# Substitutions in an antibody Fv directed at a helix-turn-helix protein

The starting design is a 232-residue antibody Fv modelled against a largely helical face of a helix-turn-helix domain-containing protein. Nothing here is measured: the structures are predicted, and each substitution's effect is inferred from a computed assessment of the interface.

Target: MVANMTPTETPAPPTEGTVTEASNAFDIPKRSLHRAIERGMIPARKIGPLFVVDMEAARLYGEVFKARRALDAYTGRAGGDE

Starting design: VH: QVQLVQSGAEVKKPGASVKVSCKASGYTFTHFTINWMRQAPGQGLEWMGWINPQNGETTYADKFQGRVTFTLDTSISTAYMELSRLRSDDTAVYYCARPDLLVIGALPYWGQGTLVTVSS VL: DVVMTQSPLSLPVTLGQPASISCRSSQSLVDSDGFRLLHWYLQKPGQSPQLLIYLGSHRASGVPDRFSGSGSGTDFTLKISRVEAEDVGVYYCMQDLQDPETFGQGTKLEIK

Predicted complex (target, then binder):
């Protein structure tokens, strides 16, 4: 029997990351993250051309983003088709 | 409890400037932009722009570019809007507002409004 | 700028009856992610605007389910299934697709 040494928790994400790292980690389009940053929904700072974001805020934004998109798809509201 | 509390009403003459304050509480001030809107008597709402307290970046609507300045005092969690070279058609209620993560793209938190009256 | 056109501008309604407000934009408000960047606010007499509906159809926290939003593209509708006295005020649609963010002219809802 292999001792099943399952971690009971996911390792904590880094405190900060790039938009690319957040996009990959949380499955959020980069353009949506850039918009969220521009509109002041996610704390971020610039390093040259790159944004470095608060990864917990990005994770939470990603949960909201995906939930709203899924609800719209479930109700047939995305895109306004008849 | 997120709150935005604005400074009191002002009466100004044409050509003067006005500075309206917006004191934020109940959240980390640097985490969200402060948006500014105005509403002339009997008219609709008009967006003036925003300021990002994280880095001080501003965006001004073209209509107000060159007359409006947004500033901050992060030590007291306060945003300011200064409008210069006032005209009688600048008479309006001025509002600050803040976005939120949970209501993507919308502004759920508004200050109580500041009436600025410009009359000779 | 994106022009937002509301109709009607004045809406007298009998208490307990439904109400419907239309908002039309000069260009599509659907972003590249499929979100409808159209929001509805109510400004009650003497108060600041309060958010009712965001992203076309999602109710903000504390908003009764008699309020609903629908539409996409350039045509959006806010419906109140049964108007109550507390619903009196001016309703604004607002777009957040492009700077400057813009509002409709407002629809004043009154009880007959």
């Amino acid at each position: 029997m292999v001792a099943n040494m399952t971690p009971t928790e996911t390792p904590a994400p880094p405190t900060e990351g790039t938009v690319t790292e957040a996009s990959n980690a949380f499955d959020i389009p980069k353009r949506s993250l850039h918009r969220a940053i521009e509109r002041g929904m996610i704390p971020a700072r610039k390093i040259g051309p790159l944004f470095v974001v608060d990864m917990e805020a990005a994770r939470l934004y990603g949960e909201v983003f995906k939930a709203r998109r899924a609800l719209d798809a479930y109700t047939g509201r995305a895109g306004g088709d008849e | 409890q997120v709150q935005l509390v604005q400074s009191g009403a002002e009466v100004k003459k044409p050509g003067a400037s006005v500075k309206v304050s917006c004191k934020a509480s109940g959240y980390t001030f640097t985490h969200f932009t402060i948006n500014w809107m105005r509403q002339a008597p009997g008219q609709g709402l008009e967006w003036m722009g925003w300021i990002n307290p994280q880095n001080g970046e501003t965006t001004y609507a073209d209509k107000f570019q060159g007359r409006v300045t947004f500033t901050l005092d992060t030590s007291i969690s306060t945003a300011y809007m200064e409008l210069s070279r006032l005209r009688s058609d600048d008479t309006a209620v001025y509002y600050c507002a803040r976005p939120d993560l949970l209501v993507i793209g919308a502004l759920p938190y508004w200050g109580q409004g500041t009436l600025v009256t410009v009359s000779s | 700028d994106v022009v937002m056109t509301q109709s009607p501008l004045s809406l007298p309604v009998t208490l307990g009856q439904p109400a419907s407000i239309s908002c039309r934009s000069s260009q599509s408000l659907v972003d590249s992610d499929g979100f409808r960047l159209l929001h509805w606010y109510l400004q009650k007499p003497g108060q600041s605007p309060q958010l009712l509906i965001y992203l076309g159809s999602h109710r903000a926290s504390g908003v009764p389910d008699r309020f609903s939003g629908s539409g996409s593209g350039t045509d959006f509708t806010l419906k109140i299934s049964r108007v109550e006295a507390e619903d009196v005020g001016v309703y604004y649609c607002m777009q957040d697709l492009q700077d400057p963010e813009t509002f409709g002219q407002g629809t004043k809802l009154e009880i007959k």

Numbering runs sequentially along each chain. Binder residues are marked VH or VL, and unmarked residues belong to the target.

VH covers the stretch from Glu38 to Ala44, and its CDR-H3 lays VH Leu101 and VH Ile104 on a hydrophobic patch formed by Met41, Tyr61 and Val64. VL forms salt bridges with Arg31, Arg35 and Arg39 and sets aromatic side chains around Arg68. Each mutant is built on and compared with the reference, the best design at that point.

## VH tryptophan 50 to arginine

Carrying this substitution, the Fv is predicted to bind better than the starting design, and it becomes the reference. In CDR-H2, the tryptophan rests against Glu38, whereas the arginine hydrogen-bonds to that residue's backbone. The bond apparently outweighs the cost of bringing a positive charge near Arg39.

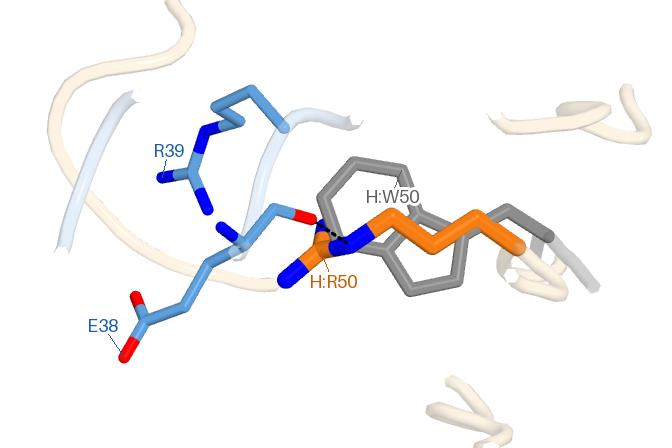
VH tryptophan 50 to arginine beside Glu38 and Arg39, with the old side chain gray, the new one orange and target residues blue. The close-ups each come from a single predicted structure, whose polar contacts are dashed; the discussion ignores those that don't recur across predictions.

## VL leucine 37 to tryptophan

Of the reference and this mutant, neither is predicted to be the better binder, so leucine stays. Both side chains lie against Arg35 from CDR-L1. The larger ring finds no additional partner, and VL Asp33 loses its hydrogen bond to Ser32 without evident cost.

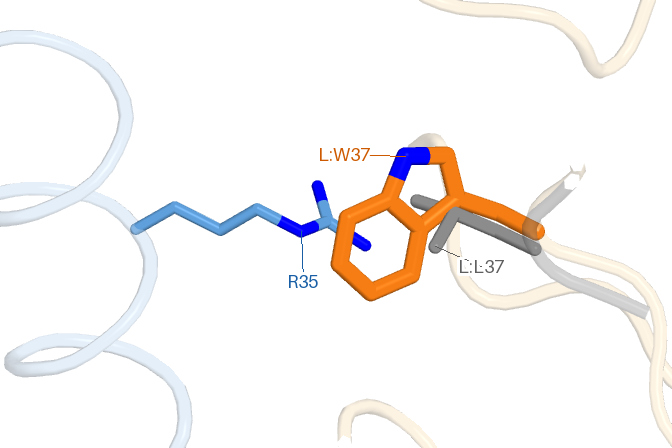
VL leucine 37 to tryptophan beside Arg35.

## VH phenylalanine 32 to tyrosine and VH aspartate 100 to phenylalanine

This pair is expected to weaken binding greatly. In the reference, VH Phe32 grazes Gly40 and Met41, and VH Asp100 grazes Met41. The mutant cannot be placed reliably on the target, and such slight contacts do not explain the loss. Exchanging a charge for a bulky ring may disturb the shape of CDR-H3.

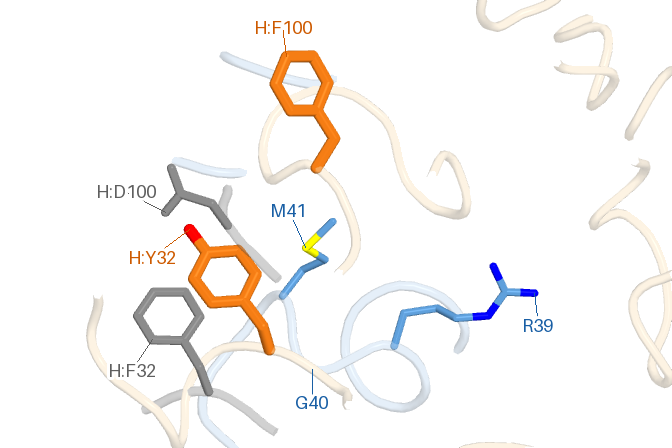
VH phenylalanine 32 to tyrosine and VH aspartate 100 to phenylalanine, with Arg39, Gly40 and Met41.

## VH threonine 33 to histidine, VH asparagine 52 to leucine and VH asparagine 55 to glycine

The computed outcome is a less stable complex. VH Thr33 hydrogen-bonds to the Arg39 backbone, while the histidine bonds to the Gly40 backbone and spreads across Glu38 to Gly40. In CDR-H2, the asparagines' faint contacts with Ile37 and Ala44 disappear. Broader packing in CDR-H1 may fail to offset an altered CDR-H2, but the effects cannot be separated.

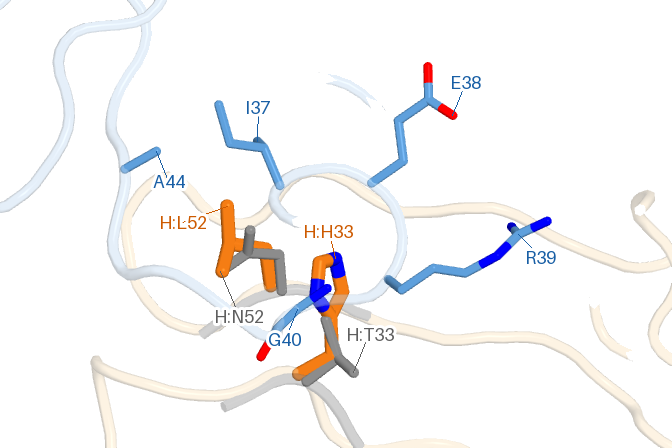
VH threonine 33 to histidine and VH asparagine 52 to leucine, with Ile37 to Gly40 and Ala44.

## VH asparagine 52 to methionine, VH proline 99 to serine and VL aspartate 31 to glutamate

With these substitutions, the Fv is predicted to bind far worse than the reference. The original residues only skim the target: VH Asn52 at Ile37, VH Pro99 at Arg39 to Met41, and VL Asp31 at Arg35. No dependable binding mode emerges. Because proline restricts the backbone, one possible cause is a loosened CDR-H3 base.

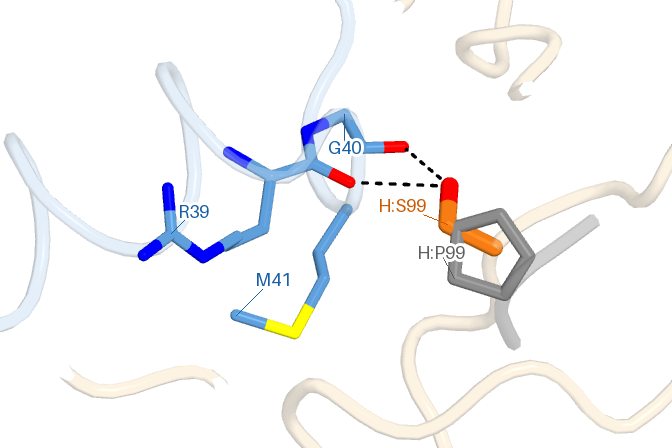
VH proline 99 to serine beside Arg39, Gly40 and Met41.

## VH glycine 105 to aspartate, VL serine 57 to glycine and VL glutamate 101 to lysine

Of the two designs, the reference is the better predicted binder. There, VH Gly105 lies at the edge of Met41, VL Ser57 touches Arg77, and VL Glu101 forms a salt bridge with Arg39. The mutant's placement is uncertain, but a lysine facing an arginine and a carboxylate beside a methionine are both plausible liabilities.

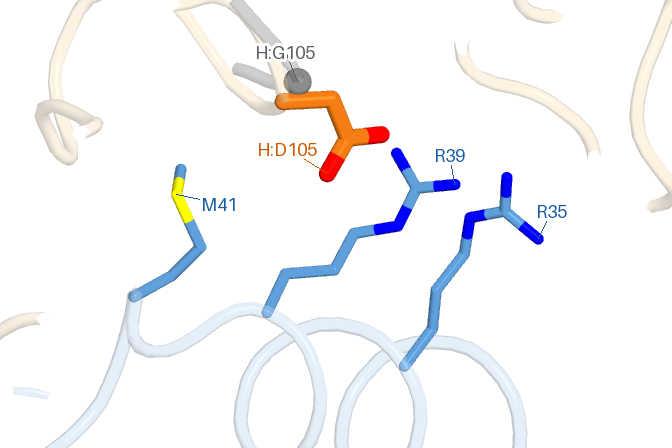
VH glycine 105 to aspartate, with Arg35, Arg39 and Met41.

## VH proline 99 to asparagine, VL aspartate 33 to tryptophan and VL glutamate 101 to tyrosine

The expectation is that this combination weakens binding. VL Trp33 gives up the aspartate's hydrogen bond to Ser32 for broad packing that includes Ile28, Pro29, Tyr61 and Phe65. VH Asn99 gains a bond to the Arg39 backbone as VH Thr33 loses its own, and VL Tyr101 replaces the Arg39 salt bridge with a hydrogen bond and packing. The added surface seems not to repay the lost polar contacts and proline.

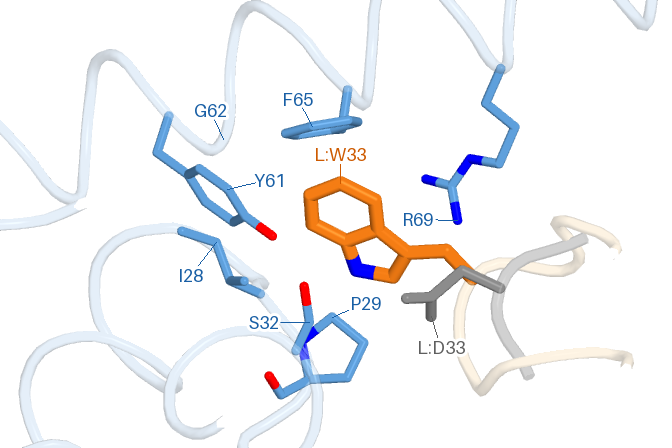
VL aspartate 33 to tryptophan, with Ile28, Pro29, Ser32, Tyr61 and Phe65.

## VH leucine 101 to aspartate and VL serine 57 to glutamate

The modelled result is a strongly destabilized complex with no reliable arrangement. In the reference, VH Leu101 sits on Met41 and Tyr61, and VL Ser57 on Arg77. Burying a carboxylate in the hydrophobic patch is the likelier problem, although neither substitution is tested alone.

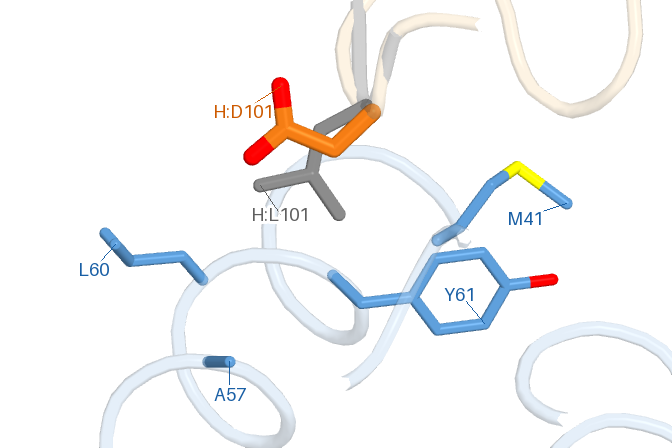
VH leucine 101 to aspartate, overlaid on the reference pose, with Met41, Ala57, Leu60 and Tyr61.

## VH threonine 33 to tyrosine

Carrying this tyrosine, the Fv is predicted to bind better, and it becomes the reference. The threonine's hydrogen bond to the Arg39 backbone gives way to one with the Ile37 backbone. The tyrosine also lies along Arg39 and Gly40, and its main chain bonds to that of Gly40. CDR-H1 thus appears better seated against the exposed backbone at the end of this helix.

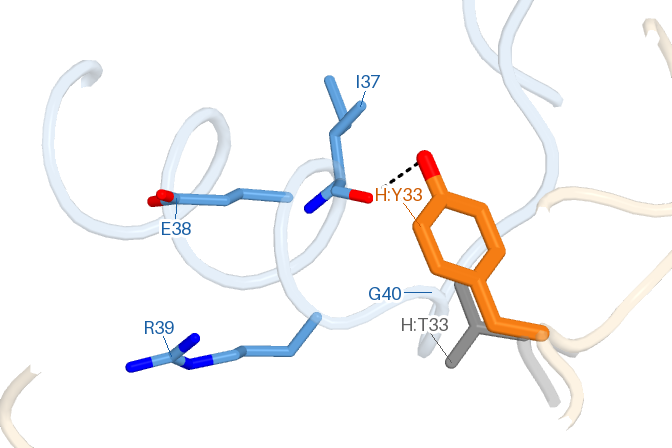
VH threonine 33 to tyrosine beside Ile37, Glu38, Arg39 and Gly40.

## VH leucine 101 to isoleucine and VH isoleucine 104 to leucine

Between this mutant and the reference, the prediction favors the mutant, and both substitutions are carried forward. VH Leu101 touches only Tyr61 in the reference, whereas isoleucine also reaches Met41, Leu60 and Val64. At VH 104, leucine keeps Tyr61 and Val64, leaves Met41, and adds Phe65 and Arg68. With size unchanged, the altered branching probably lets the pair cover the patch more fully.

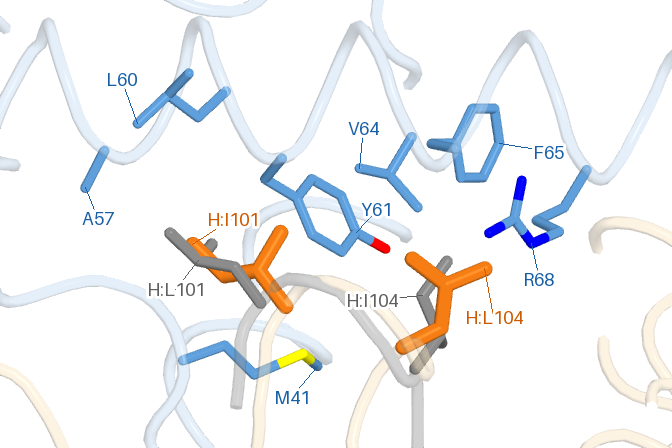
VH leucine 101 to isoleucine and VH isoleucine 104 to leucine, with Met41, Leu60, Tyr61, Val64, Phe65 and Arg68.

## VH proline 99 to aspartate and VH leucine 104 to asparagine

These substitutions are expected to weaken binding sharply. VH Pro99 only brushes Arg39 and Gly40, but VH Leu104 lies along the helix from Tyr61 to Arg68. The mutant has no trustworthy docked position. A polar amide probably suits that surface poorly, and removing the proline may contribute.

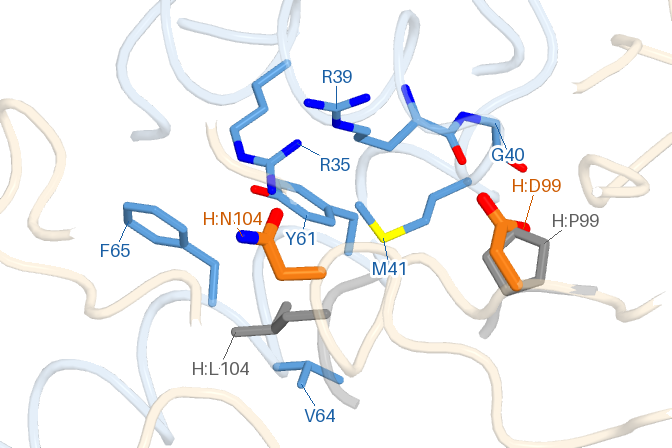
VH proline 99 to aspartate and VH leucine 104 to asparagine, overlaid on the reference pose, with Arg39, Gly40, Tyr61, Val64 and Phe65.

## VH leucine 102 to alanine, VL aspartate 31 to tyrosine and VL leucine 97 to tyrosine

The computed outcome is a more stable complex, and this mutant becomes the reference. VL Asp31 hardly reaches Arg35, whereas the tyrosine packs against Arg31 and Arg35 and hydrogen-bonds to the Arg31 backbone. VL Asp33 meanwhile loses its salt bridge to Arg31. Contacts remain marginal at VH 102 (Val64, Arg68) and VL 97 (Arg39). Aromatic rings pack well against arginine, so VL Tyr31 is a plausible contributor, though its effect is not isolated.

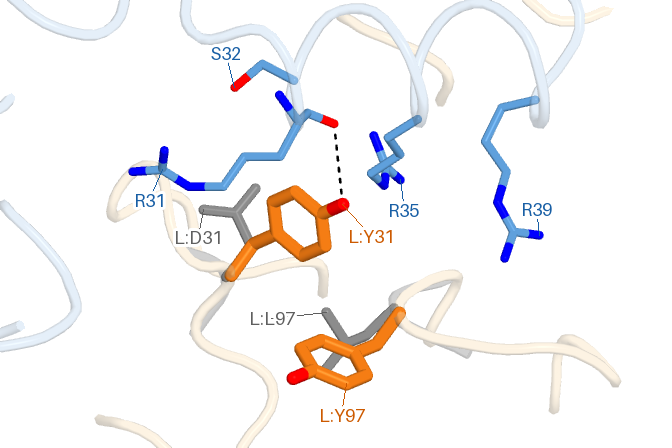
VL aspartate 31 to tyrosine and VL leucine 97 to tyrosine, with Arg31, Ser32, Arg35 and Arg39.

## VH leucine 104 to tryptophan

With tryptophan here, the Fv is predicted to bind far worse than the reference. Leucine fits against Tyr61, Val64, Phe65 and Arg68, while the mutant cannot be positioned with confidence. Both residues are hydrophobic, which suggests that the indole is too large for the space.

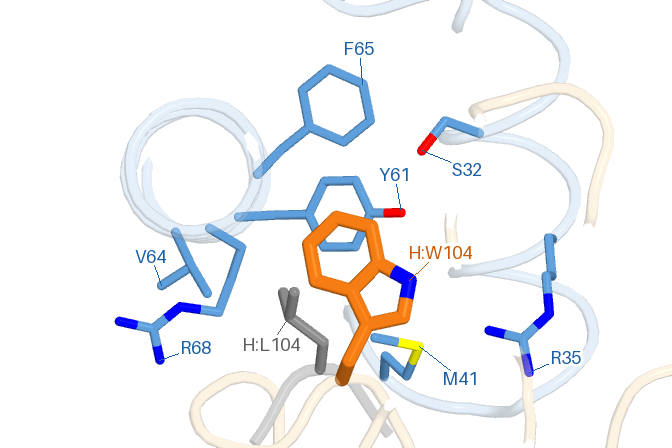
VH leucine 104 to tryptophan, with Met41, Tyr61, Val64, Phe65 and Arg68.

## VH tyrosine 33 to serine

Neither the mutant nor the reference emerges as the better predicted binder, and tyrosine is retained. Serine bonds to the backbone of Arg39 instead of Ile37 and preserves the main-chain bond with Gly40. The ring therefore seems dispensable in this background.

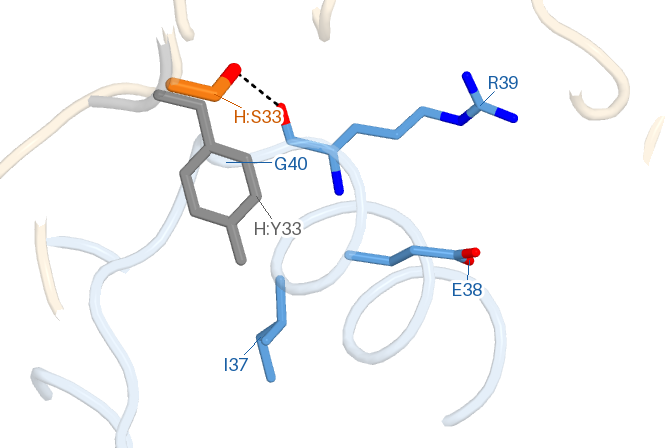
VH tyrosine 33 to serine beside Ile37 to Gly40.

## VH leucine 104 to valine and VL serine 32 to tryptophan

The expectation for this pair is weaker binding. The shorter valine only skims the patch that leucine fills, and no longer reaches Phe65. VL Trp32 rests on Pro29 and Arg31 but lacks the serine's hydrogen bond to Arg31, and VL Tyr31 loses its bond to that residue's backbone. Either substitution could account for the decline.

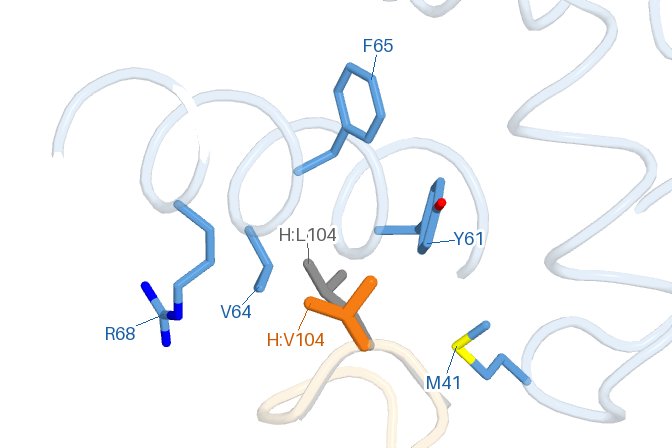
VH leucine 104 to valine, with Met41, Tyr61, Val64, Phe65 and Arg68.

## VH tyrosine 33 to asparagine

This substitution leaves the modelled stability essentially unchanged, so the reference stands. Asparagine exchanges the bond to the Ile37 backbone for bonds to the backbones of Glu38 and Arg39. Like tyrosine and serine, it keeps the main-chain bond with Gly40, which may matter more than side-chain size.

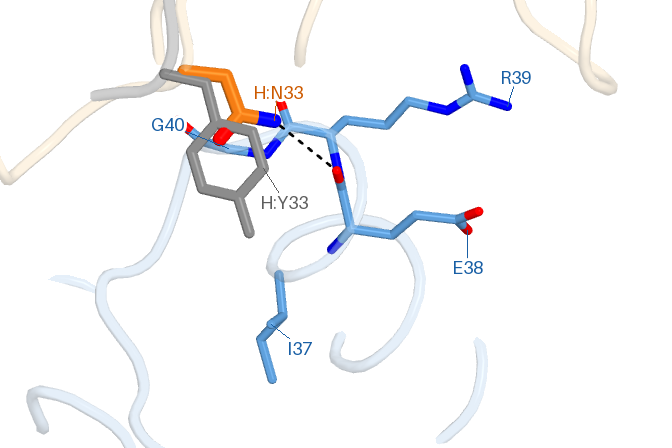
VH tyrosine 33 to asparagine beside Ile37 to Gly40.

## VH asparagine 52 to tyrosine

Carrying this substitution, the Fv is predicted to bind worse than the reference. Tyrosine hydrogen-bonds to the backbone of Ala44, which asparagine scarcely contacts. However, VH Tyr33 loses its main-chain bond with Gly40, and VH Arg50 its bond to Glu38. The ring appears to gain its contact by displacing its neighbours.

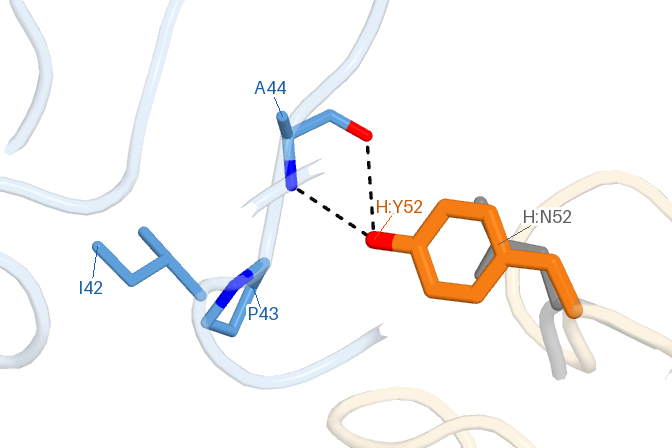
VH asparagine 52 to tyrosine beside Ile42, Pro43 and Ala44.

## VH histidine 31 to tyrosine

Of the two designs, neither is predicted to bind better, and histidine stays. Either ring rests on Pro43 from CDR-H1, so the two seem interchangeable here.

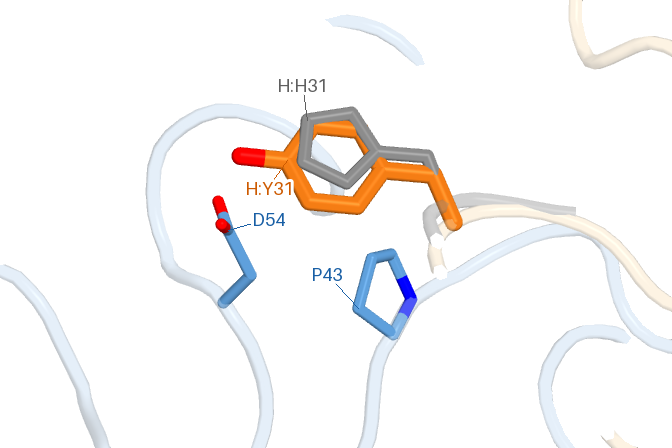
VH histidine 31 to tyrosine, with Pro43 and Asp54.

## The final design and what the target favors

The best design of the series has the sequence: VH: QVQLVQSGAEVKKPGASVKVSCKASGYTFTHFYINWMRQAPGQGLEWMGRINPQNGETTYADKFQGRVTFTLDTSISTAYMELSRLRSDDTAVYYCARPDIAVLGALPYWGQGTLVTVSS VL: DVVMTQSPLSLPVTLGQPASISCRSSQSLVYSDGFRLLHWYLQKPGQSPQLLIYLGSHRASGVPDRFSGSGSGTDFTLKISRVEAEDVGVYYCMQDYQDPETFGQGTKLEIK

It differs from the starting design in carrying VH Tyr33, VH Arg50, VH Ile101, VH Ala102, VH Leu104, VL Tyr31 and VL Tyr97. It is predicted to bind far better, through a confidently modelled interface.

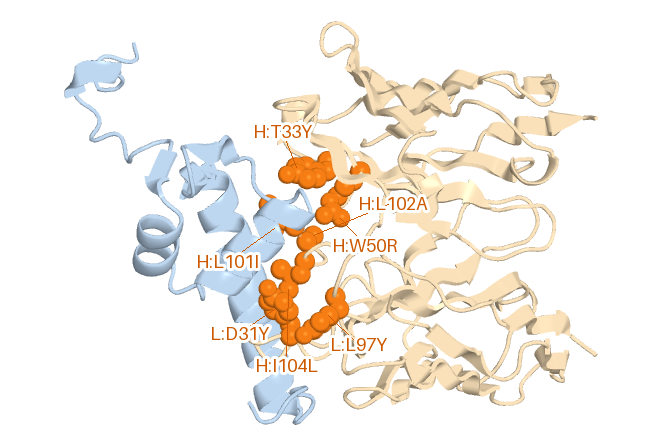
The final complex, with the target pale blue, the Fv pale orange and side chains that differ from the start as orange spheres.

The predictions favor medium-sized aliphatic side chains on the patch around Met41, Tyr61, Val64 and Phe65, best supplied here by VH Ile101 with VH Leu104. Along Ile37 to Gly40, they favor hydrogen bonds to the target's backbone, made by VH Arg50 and by tyrosine, serine or asparagine at VH 33. In the preferred design, VL meets the target's arginines with both rings and acids: VL Tyr31 lies on Arg31 and Arg35; VL Phe35, VL Tyr54 and VL His58 surround Arg68; VL Asp96 pairs with Arg35; and VL Asp99 and VL Glu101 pair with Arg39.

The predictions disfavor tryptophan at VH 104 and tyrosine at VH 52. On the weaker evidence of combined substitutions, they also argue against a charge at VH 101, a short or polar residue at VH 104, and replacing VH Pro99 or VL Glu101. Larger side chains tend to fare poorly when their new contacts come at the expense of existing hydrogen bonds to the target's backbone.